Our target is a HicA family toxin from a type II toxin-antitoxin system of Acidimicrobiales. The site spans strands, neighbouring loops and a helical face.

Here is the target: MSRRIPPATRRDLIKFLSARGWAGPMSGGNHEYMVKGTHRQVIPSDSEIAGPFLLRLLKQAGYTRDDWLNR

And here is the starting nanobody: QVQLQESGGGLVQAGGSLRLSCAASGSTLSGYDIDWDRQAPGKQRELVATISSNGKTFYADSVKGRFTISRDNAKNTVYLQMNSLKPEDTAVYYCNAFDISGGLIEDQYWGQGTQVTVSS

In silico complex, binder last:
């Protein structure tokens, strides 16, 4: 139906990245983030992530809408 | 543009100590989060310690209680004090400065690395 990314949880994002070789999340600062090599990905503190913002996070991590939707 | 230079690496016997420095030029480190990462040959780069722009710290489990990260904004420098060193701490150590805005990474800068070798 829609190609929109629905809202997801921070736990969903962590699971997605962990399955793709990212380590973390690292806690102890103002932020949590996950790491893979030289790449960093911020993990939002809110439990729910709006779809448009989730897409921005995924793109920064090097993933596409389809990578997420077909996860 | 921020330029980062690590120093203080070298050869040390197990149980010894080293202090690494990450000096910045081109801009102030205030406002940046700073990581120390390390990479041993054939292994992935791993996070060792972080210090946030407001001074909060995080340490990997493998270094807790042995390593201390600190910052001196007046000298535009971040330090990693490494005590009770072990052979498994042998790696190239890198500092990384990054700025987070709106939940996204805005800028990220890496140093060239400094070698730490711990002999048994």
């Amino acid at each position: 139906m829609s190609r929109r990314i629905p809202p997801a949880t921070r736990r969903d994002l962590i699971k997605f990245l962990s399955a793709r070789g990212w380590a973390g999340p690292m806690s102890g600062g103002n932020h949590e983030y996950m790491v893979k090599g030289t790449h960093r990905q911020v993990i939002p503190s809110d439990s729910e992530i709006a779809g448009p913002f989730l897409l921005r996070l995924l793109k920064q991590a090097g993933y596409t809408r389809d990578d997420w939707l077909n996860r | 543009q921020v330029q980062l230079q690590e120093s203080g690496g070298g050869l040390v016997q197990a149980g010894g100590s080293l202090r690494l420095s990450c000096a910045a030029s081109g801009s102030t480190l205030s406002g940046y989060d700073i990581d120390w990462d390390r990479q041993a040959p054939g292994k992935q780069r791993e996070l060792v310690a972080t210090i946030s722009s407001n001074g909060k710290t995080f340490y990997a489990d493998s270094v807790k209680g042995r390593f201390t990260i600190s910052r001196d904004n007046a000298k535009n420098t971040v330090y990693l004090q490494m005590n009770s060193l072990k052979p498994e701490d042998t790696a190239v150590y890198y500092c990384n400065a990054f700025d987070i805005s709106g939940g996204l990474i805005e800028d990220q800068y890496w140093g060239q690395g400094t070698q730490v070798t711990v002999s048994s």

Numbering runs sequentially along each chain, without an antibody scheme. Nothing here was measured: every structure and outcome is a prediction. In each round, a script made substitutions in the best design so far, the parent sequence.

## Round 1

The S53T/K56Q/I100Y substitutions compromised predicted affinity, and were dropped. In the parent, CDR3 Ile100 lay against target His31 and Val42, CDR2 Lys56 met target Gly29, and Ser53 had no stable partner. Tyrosine may have been too bulky, but the variant could not be placed reliably.

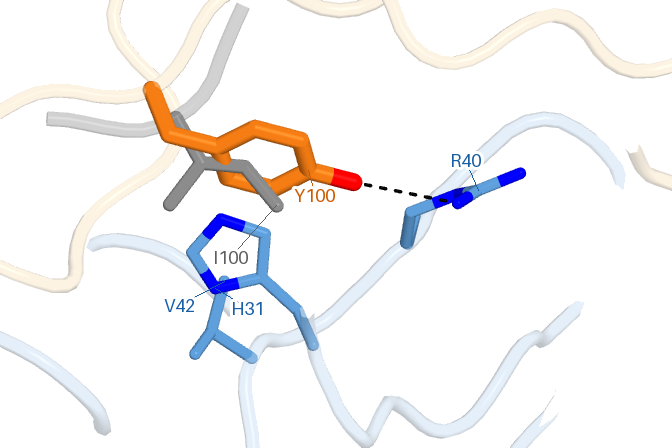
Here is I100Y, with the old side chain gray, the new one orange, and target His31, Arg40 and Val42 blue. In every panel, a dashed line is a polar contact in that particular model; the discussion ignores those that don't recur across predictions.

## Round 2

As for L29F/F58Y/G102R, modelled binding ended up about as before, so the parent stayed. Binder position 58 kept an aromatic ring against target Met26, position 102 still only grazed target Phe53, and position 29 remained out of contact.

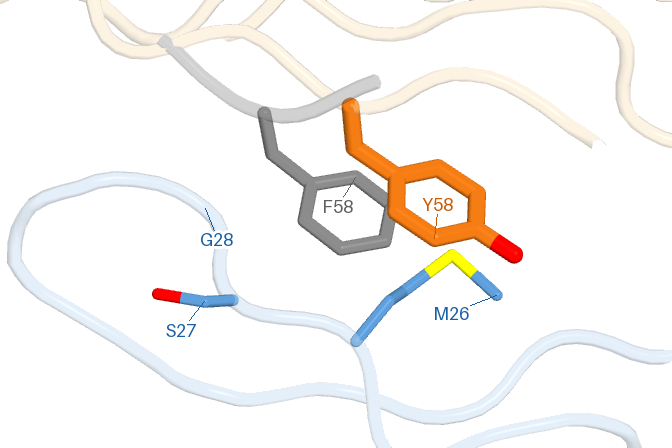
F58Y is shown with target Met26, Ser27 and Gly28.

## Round 3

The D35S/S53T/F98Y variant looked neither better nor worse in the prediction, and was set aside. CDR1 Ser35 lost aspartate's salt bridge to target Arg40 and hydrogen bond to target Tyr33, while binder Tyr98 preserved the packing against that tyrosine. Perhaps framework Asp37, also paired with the arginine, cushioned the loss.

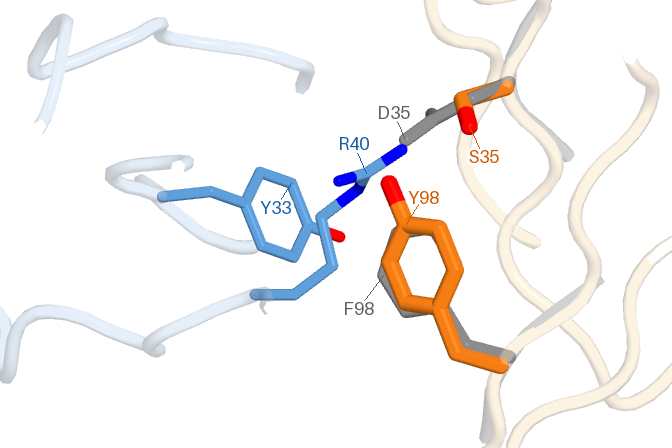
F98Y and D35S appear with target Tyr33 and Arg40.

## Round 4

S53N/N96T/I105L was expected to leave affinity intact, and the parent stood. CDR3 Leu105 lost packing against target Arg40 but kept the hydrogen bond to target Gln60, which uses the binder's backbone. New contacts, including binder Phe98 against that arginine, may have compensated.

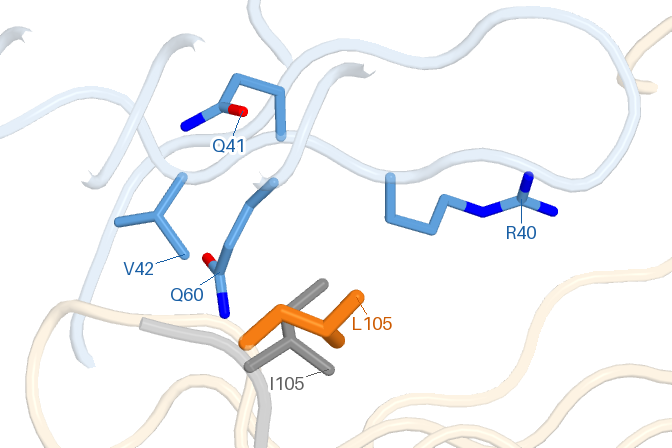
Here is I105L with target Arg40, Gln41, Val42 and Gln60.

## Round 5

For D33H/F58N/S101L, the computed interface was likely better, and this became the parent sequence. In CDR2, Asn58 traded phenylalanine's packing against target Met26 for a hydrogen bond to the target's Ser27 backbone. An amide plausibly suits that loop. Binder His33 made only glancing contact and Leu101 nothing lasting, but no substitution was tested alone.

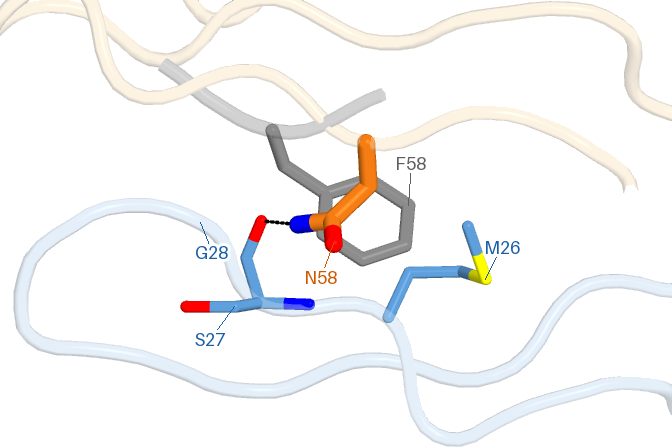
F58N appears with target Met26, Ser27 and Gly28.

## Round 6

The T50M/G102V/L104W substitutions severely compromised predicted affinity, and were discarded. CDR3 Leu104 had nestled among Phe53, Arg56, Leu57 and Gln60 on the target helix, where tryptophan may not fit. However, all three residues grew, and no dependable model of the complex emerged.

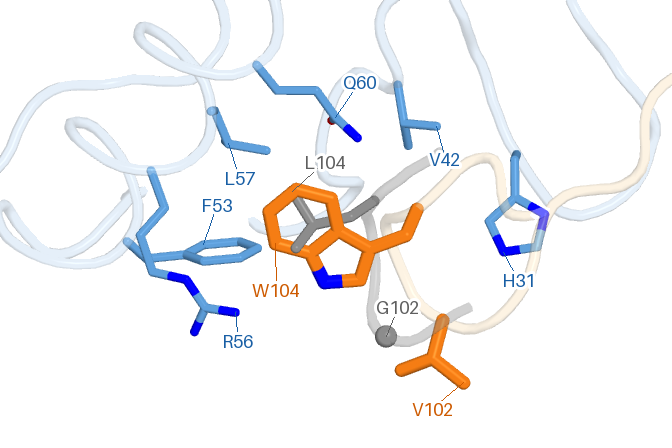
L104W and G102V are shown with target His31, Val42, Phe53, Arg56, Leu57 and Gln60.

## Round 7

As for L29I, the nanobody was predicted to bind about as well as before. Neither isomer at this CDR1 position engaged the target consistently, and leucine stayed.

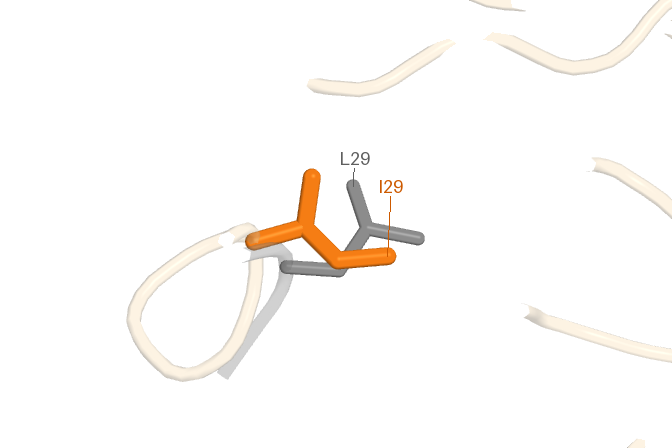
Here is L29I, with no target residue close enough to draw.

## Round 8

The I34V variant looked level with the parent in predicted binding, and was not adopted. It trimmed one carbon from a CDR1 side chain that had no lasting target contact before or after.

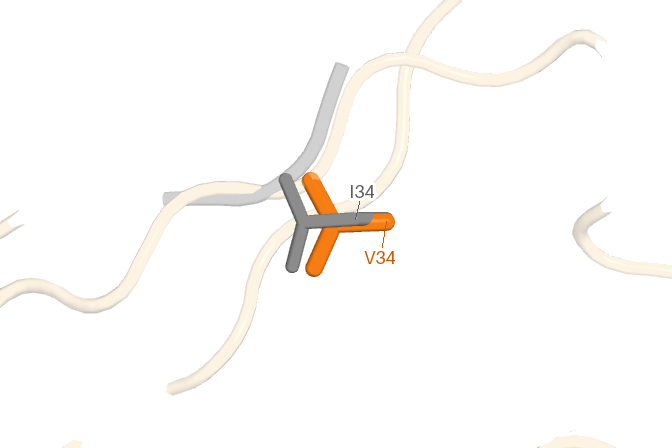
I34V appears without any nearby target residue.

## Round 9

S52F/K56R/N58L was expected to lower affinity sharply, so the parent remained. In its CDR2, Ser52 rested against target Gly28, while Lys56 and Asn58 hydrogen-bonded to target Ser27. Leucine's side chain cannot form such a bond, and phenylalanine may have crowded the loop, though the variant's placement was too uncertain to tell.

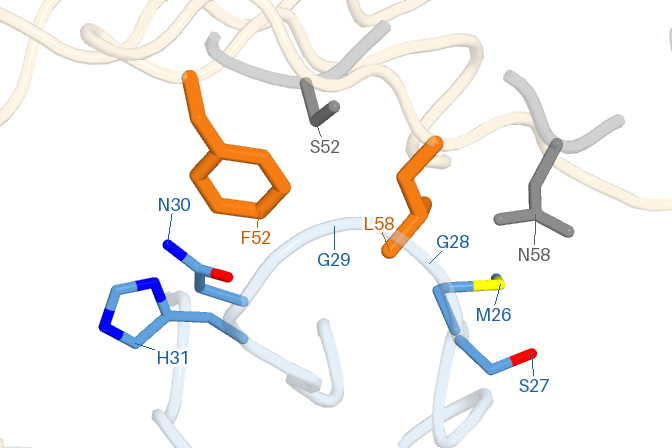
S52F and N58L are shown with the target loop from Met26 to His31.

## Round 10

For F98W/G103A/I105V, the modelled interface was likely equal to that of the parent, which stayed. In CDR3, Trp98 still covered target Tyr33 and Arg40. Binder Ala103 gained packing against target Pro44 and Phe53, while the shorter Val105 lost it against target Val42 and Gln60. These changes may have cancelled out.

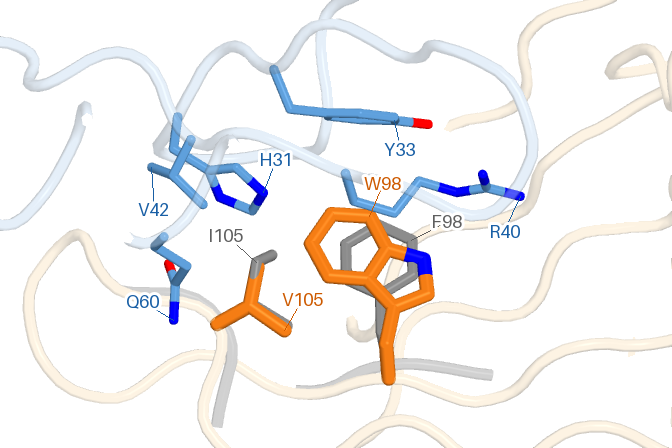
Here are I105V and F98W with target His31, Tyr33, Arg40, Val42 and Gln60.

## Round 11

The G103R substitution weakened predicted affinity, and was rejected. Where glycine had only brushed the target, arginine formed a salt bridge with target Asp46 and leaned on Phe53, although binder Ile105 lost packing against target Gln60. So a new salt bridge guarantees nothing: CDR3 may have needed a small residue here.

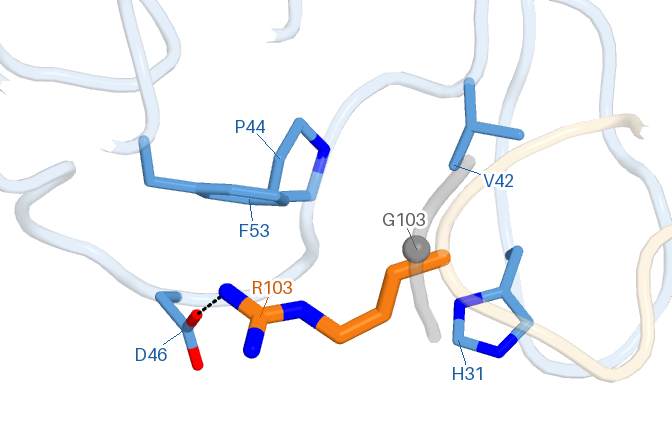
G103R appears with target His31, Val42, Pro44, Asp46 and Phe53.

## Round 12

As for T50L, computed binding ended up much the same, and threonine stayed. CDR2 Leu50 pressed more closely against target Tyr33, whose hydrogen bond switched from binder Asp35 to binder His33. Apparently this was an even trade.

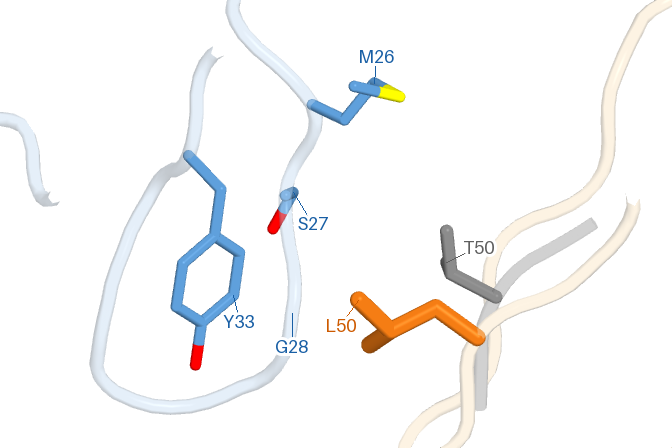
T50L is shown with target Met26, Ser27, Gly28 and Tyr33.

## Round 13

The D35E/F98L/L104I variant looked like a worse binder in the prediction, and was dropped. Of leucine's partners on the target helix, binder Ile104 kept only Phe53, suggesting that shape matters as well as hydrophobicity. Binder Glu35 held the salt bridge but lost the hydrogen bond to target Tyr33, and Leu98 lost packing against target Arg40. Any of these could have contributed.

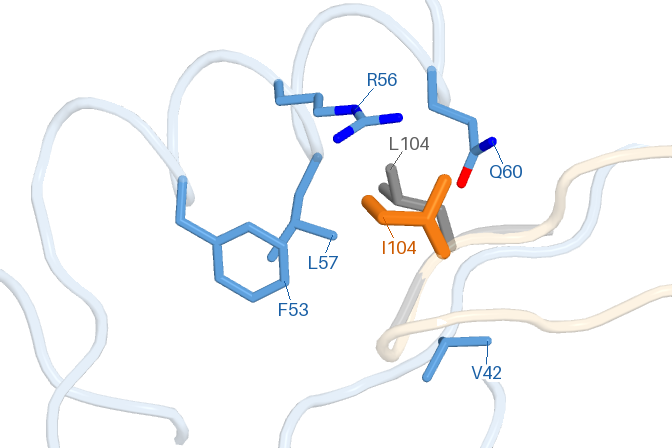
Here is L104I with target Val42, Phe53, Arg56, Leu57 and Gln60.

## Round 14

I34V/S53N/E106G was expected to raise affinity, and became the parent sequence. These positions, one in each CDR, had no persistent target partners before or after, so contacts do not explain the gain. I34V alone had been neutral, which points toward the other substitutions or the combination.

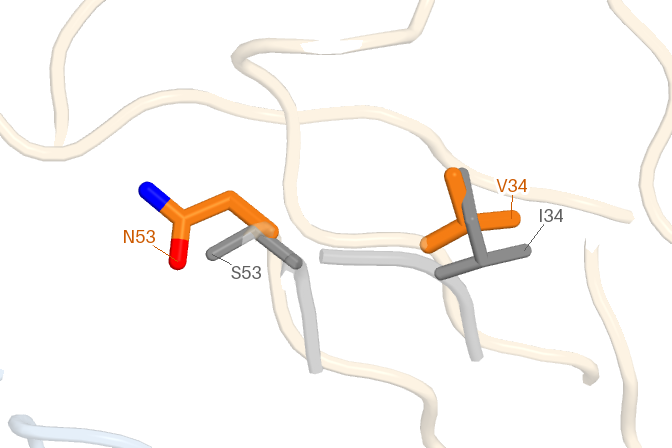
I34V and S53N are shown, with no target residue in range.

## Round 15

For D35E/L104T/I105F, the predicted interface was likely far worse, and the parent was retained. Binder Leu104 had covered the target helix, and Ile105 had fitted against target Arg40, Val42 and Gln60. A small polar residue beside a bulky ring may have spoiled that fit, and lengthening binder Asp35 may have added to it. No trustworthy pose was available to check.

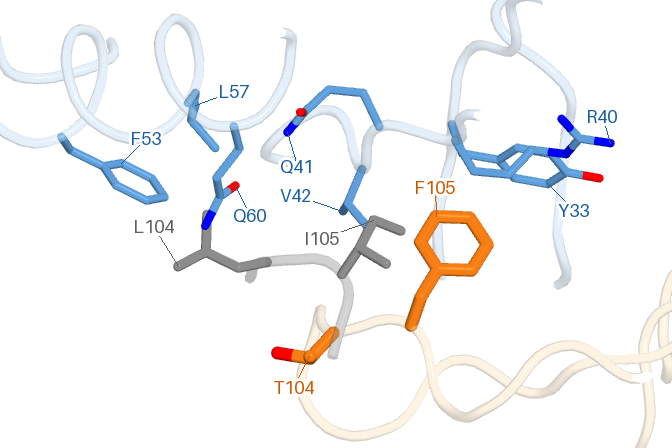
I105F and L104T appear with target residues including Arg40, Val42, Phe53, Leu57 and Gln60.

## Round 16

The H33D/K56R/N58F substitutions reduced predicted affinity, and were not kept. Binder Phe58 lay against target Met26 again and gave up the hydrogen bond to Ser27, while binder Arg56 gained one to the target's Gly29 backbone. Notice that this undid two substitutions from round 5, supporting His33, Asn58 or both, although K56R clouds the comparison.

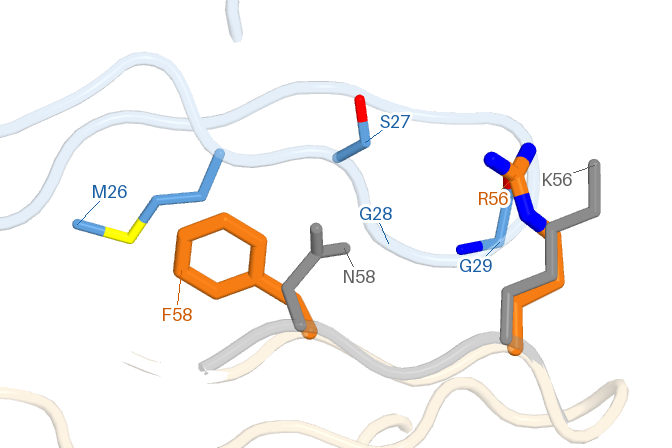
Here are K56R and N58F with target Met26 through Gly29.

## Round 17

As for D99P, the nanobody ended up with better predicted binding, and proline was carried forward. Neither residue steadily contacted the target, so proline may have acted by stiffening CDR3. Binder Asn96 gained a hydrogen bond to target Arg40 and binder Asn58 settled against target Met26, while some packing against target Gly29, His31 and Gln60 disappeared.

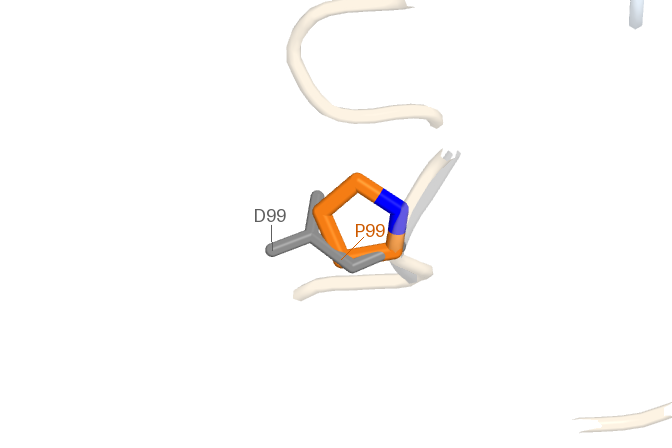
D99P appears with no target residue near enough to show.

## The resulting design

The best design came from round 17: QVQLQESGGGLVQAGGSLRLSCAASGSTLSGYHVDWDRQAPGKQRELVATISNNGKTNYADSVKGRFTISRDNAKNTVYLQMNSLKPEDTAVYYCNAFPILGGLIGDQYWGQGTQVTVSS

It carried D33H/I34V/S53N/F58N/D99P/S101L/E106G and was predicted to bind far better than the start, with moderate confidence in the modelled interface.

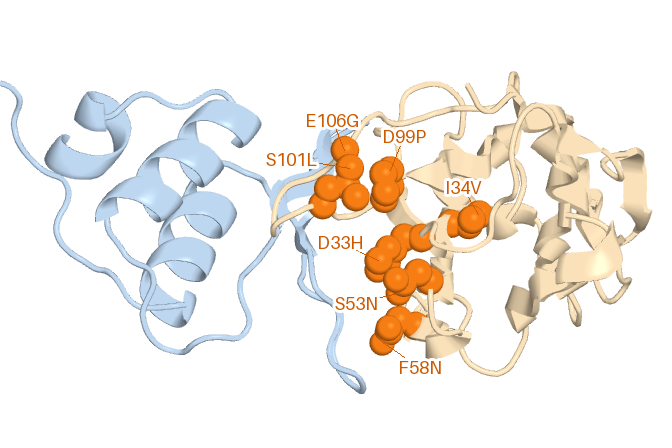
In the whole final complex, the target is pale blue, the binder pale orange, and side chains differing from the start are orange spheres.

So what does this target want? On its helix, the predictions favored binder Leu104: every variant replacing it fared worse, though always alongside other substitutions. Binder Ile100 and Ile105 supplied aliphatic packing against target Val42, with leucine or valine tolerated at 105.

Around target Tyr33 and Arg40, the favored binder offered an aromatic ring at 98, acidic Asp35 and Asp37, hydrogen bonds from Thr50 and Asn96, and packing from Trp110. Of these, Asp35 and Thr50 could each be replaced without evident cost.

The predicted gains came around that core, with binder His33 and a small polar Asn58 in one group, I34V/S53N/E106G in another, and Pro99 on its own. The predictions argued against arginine at binder position 103 and, less certainly, against large aromatic residues at 52, 100, 104 and 105.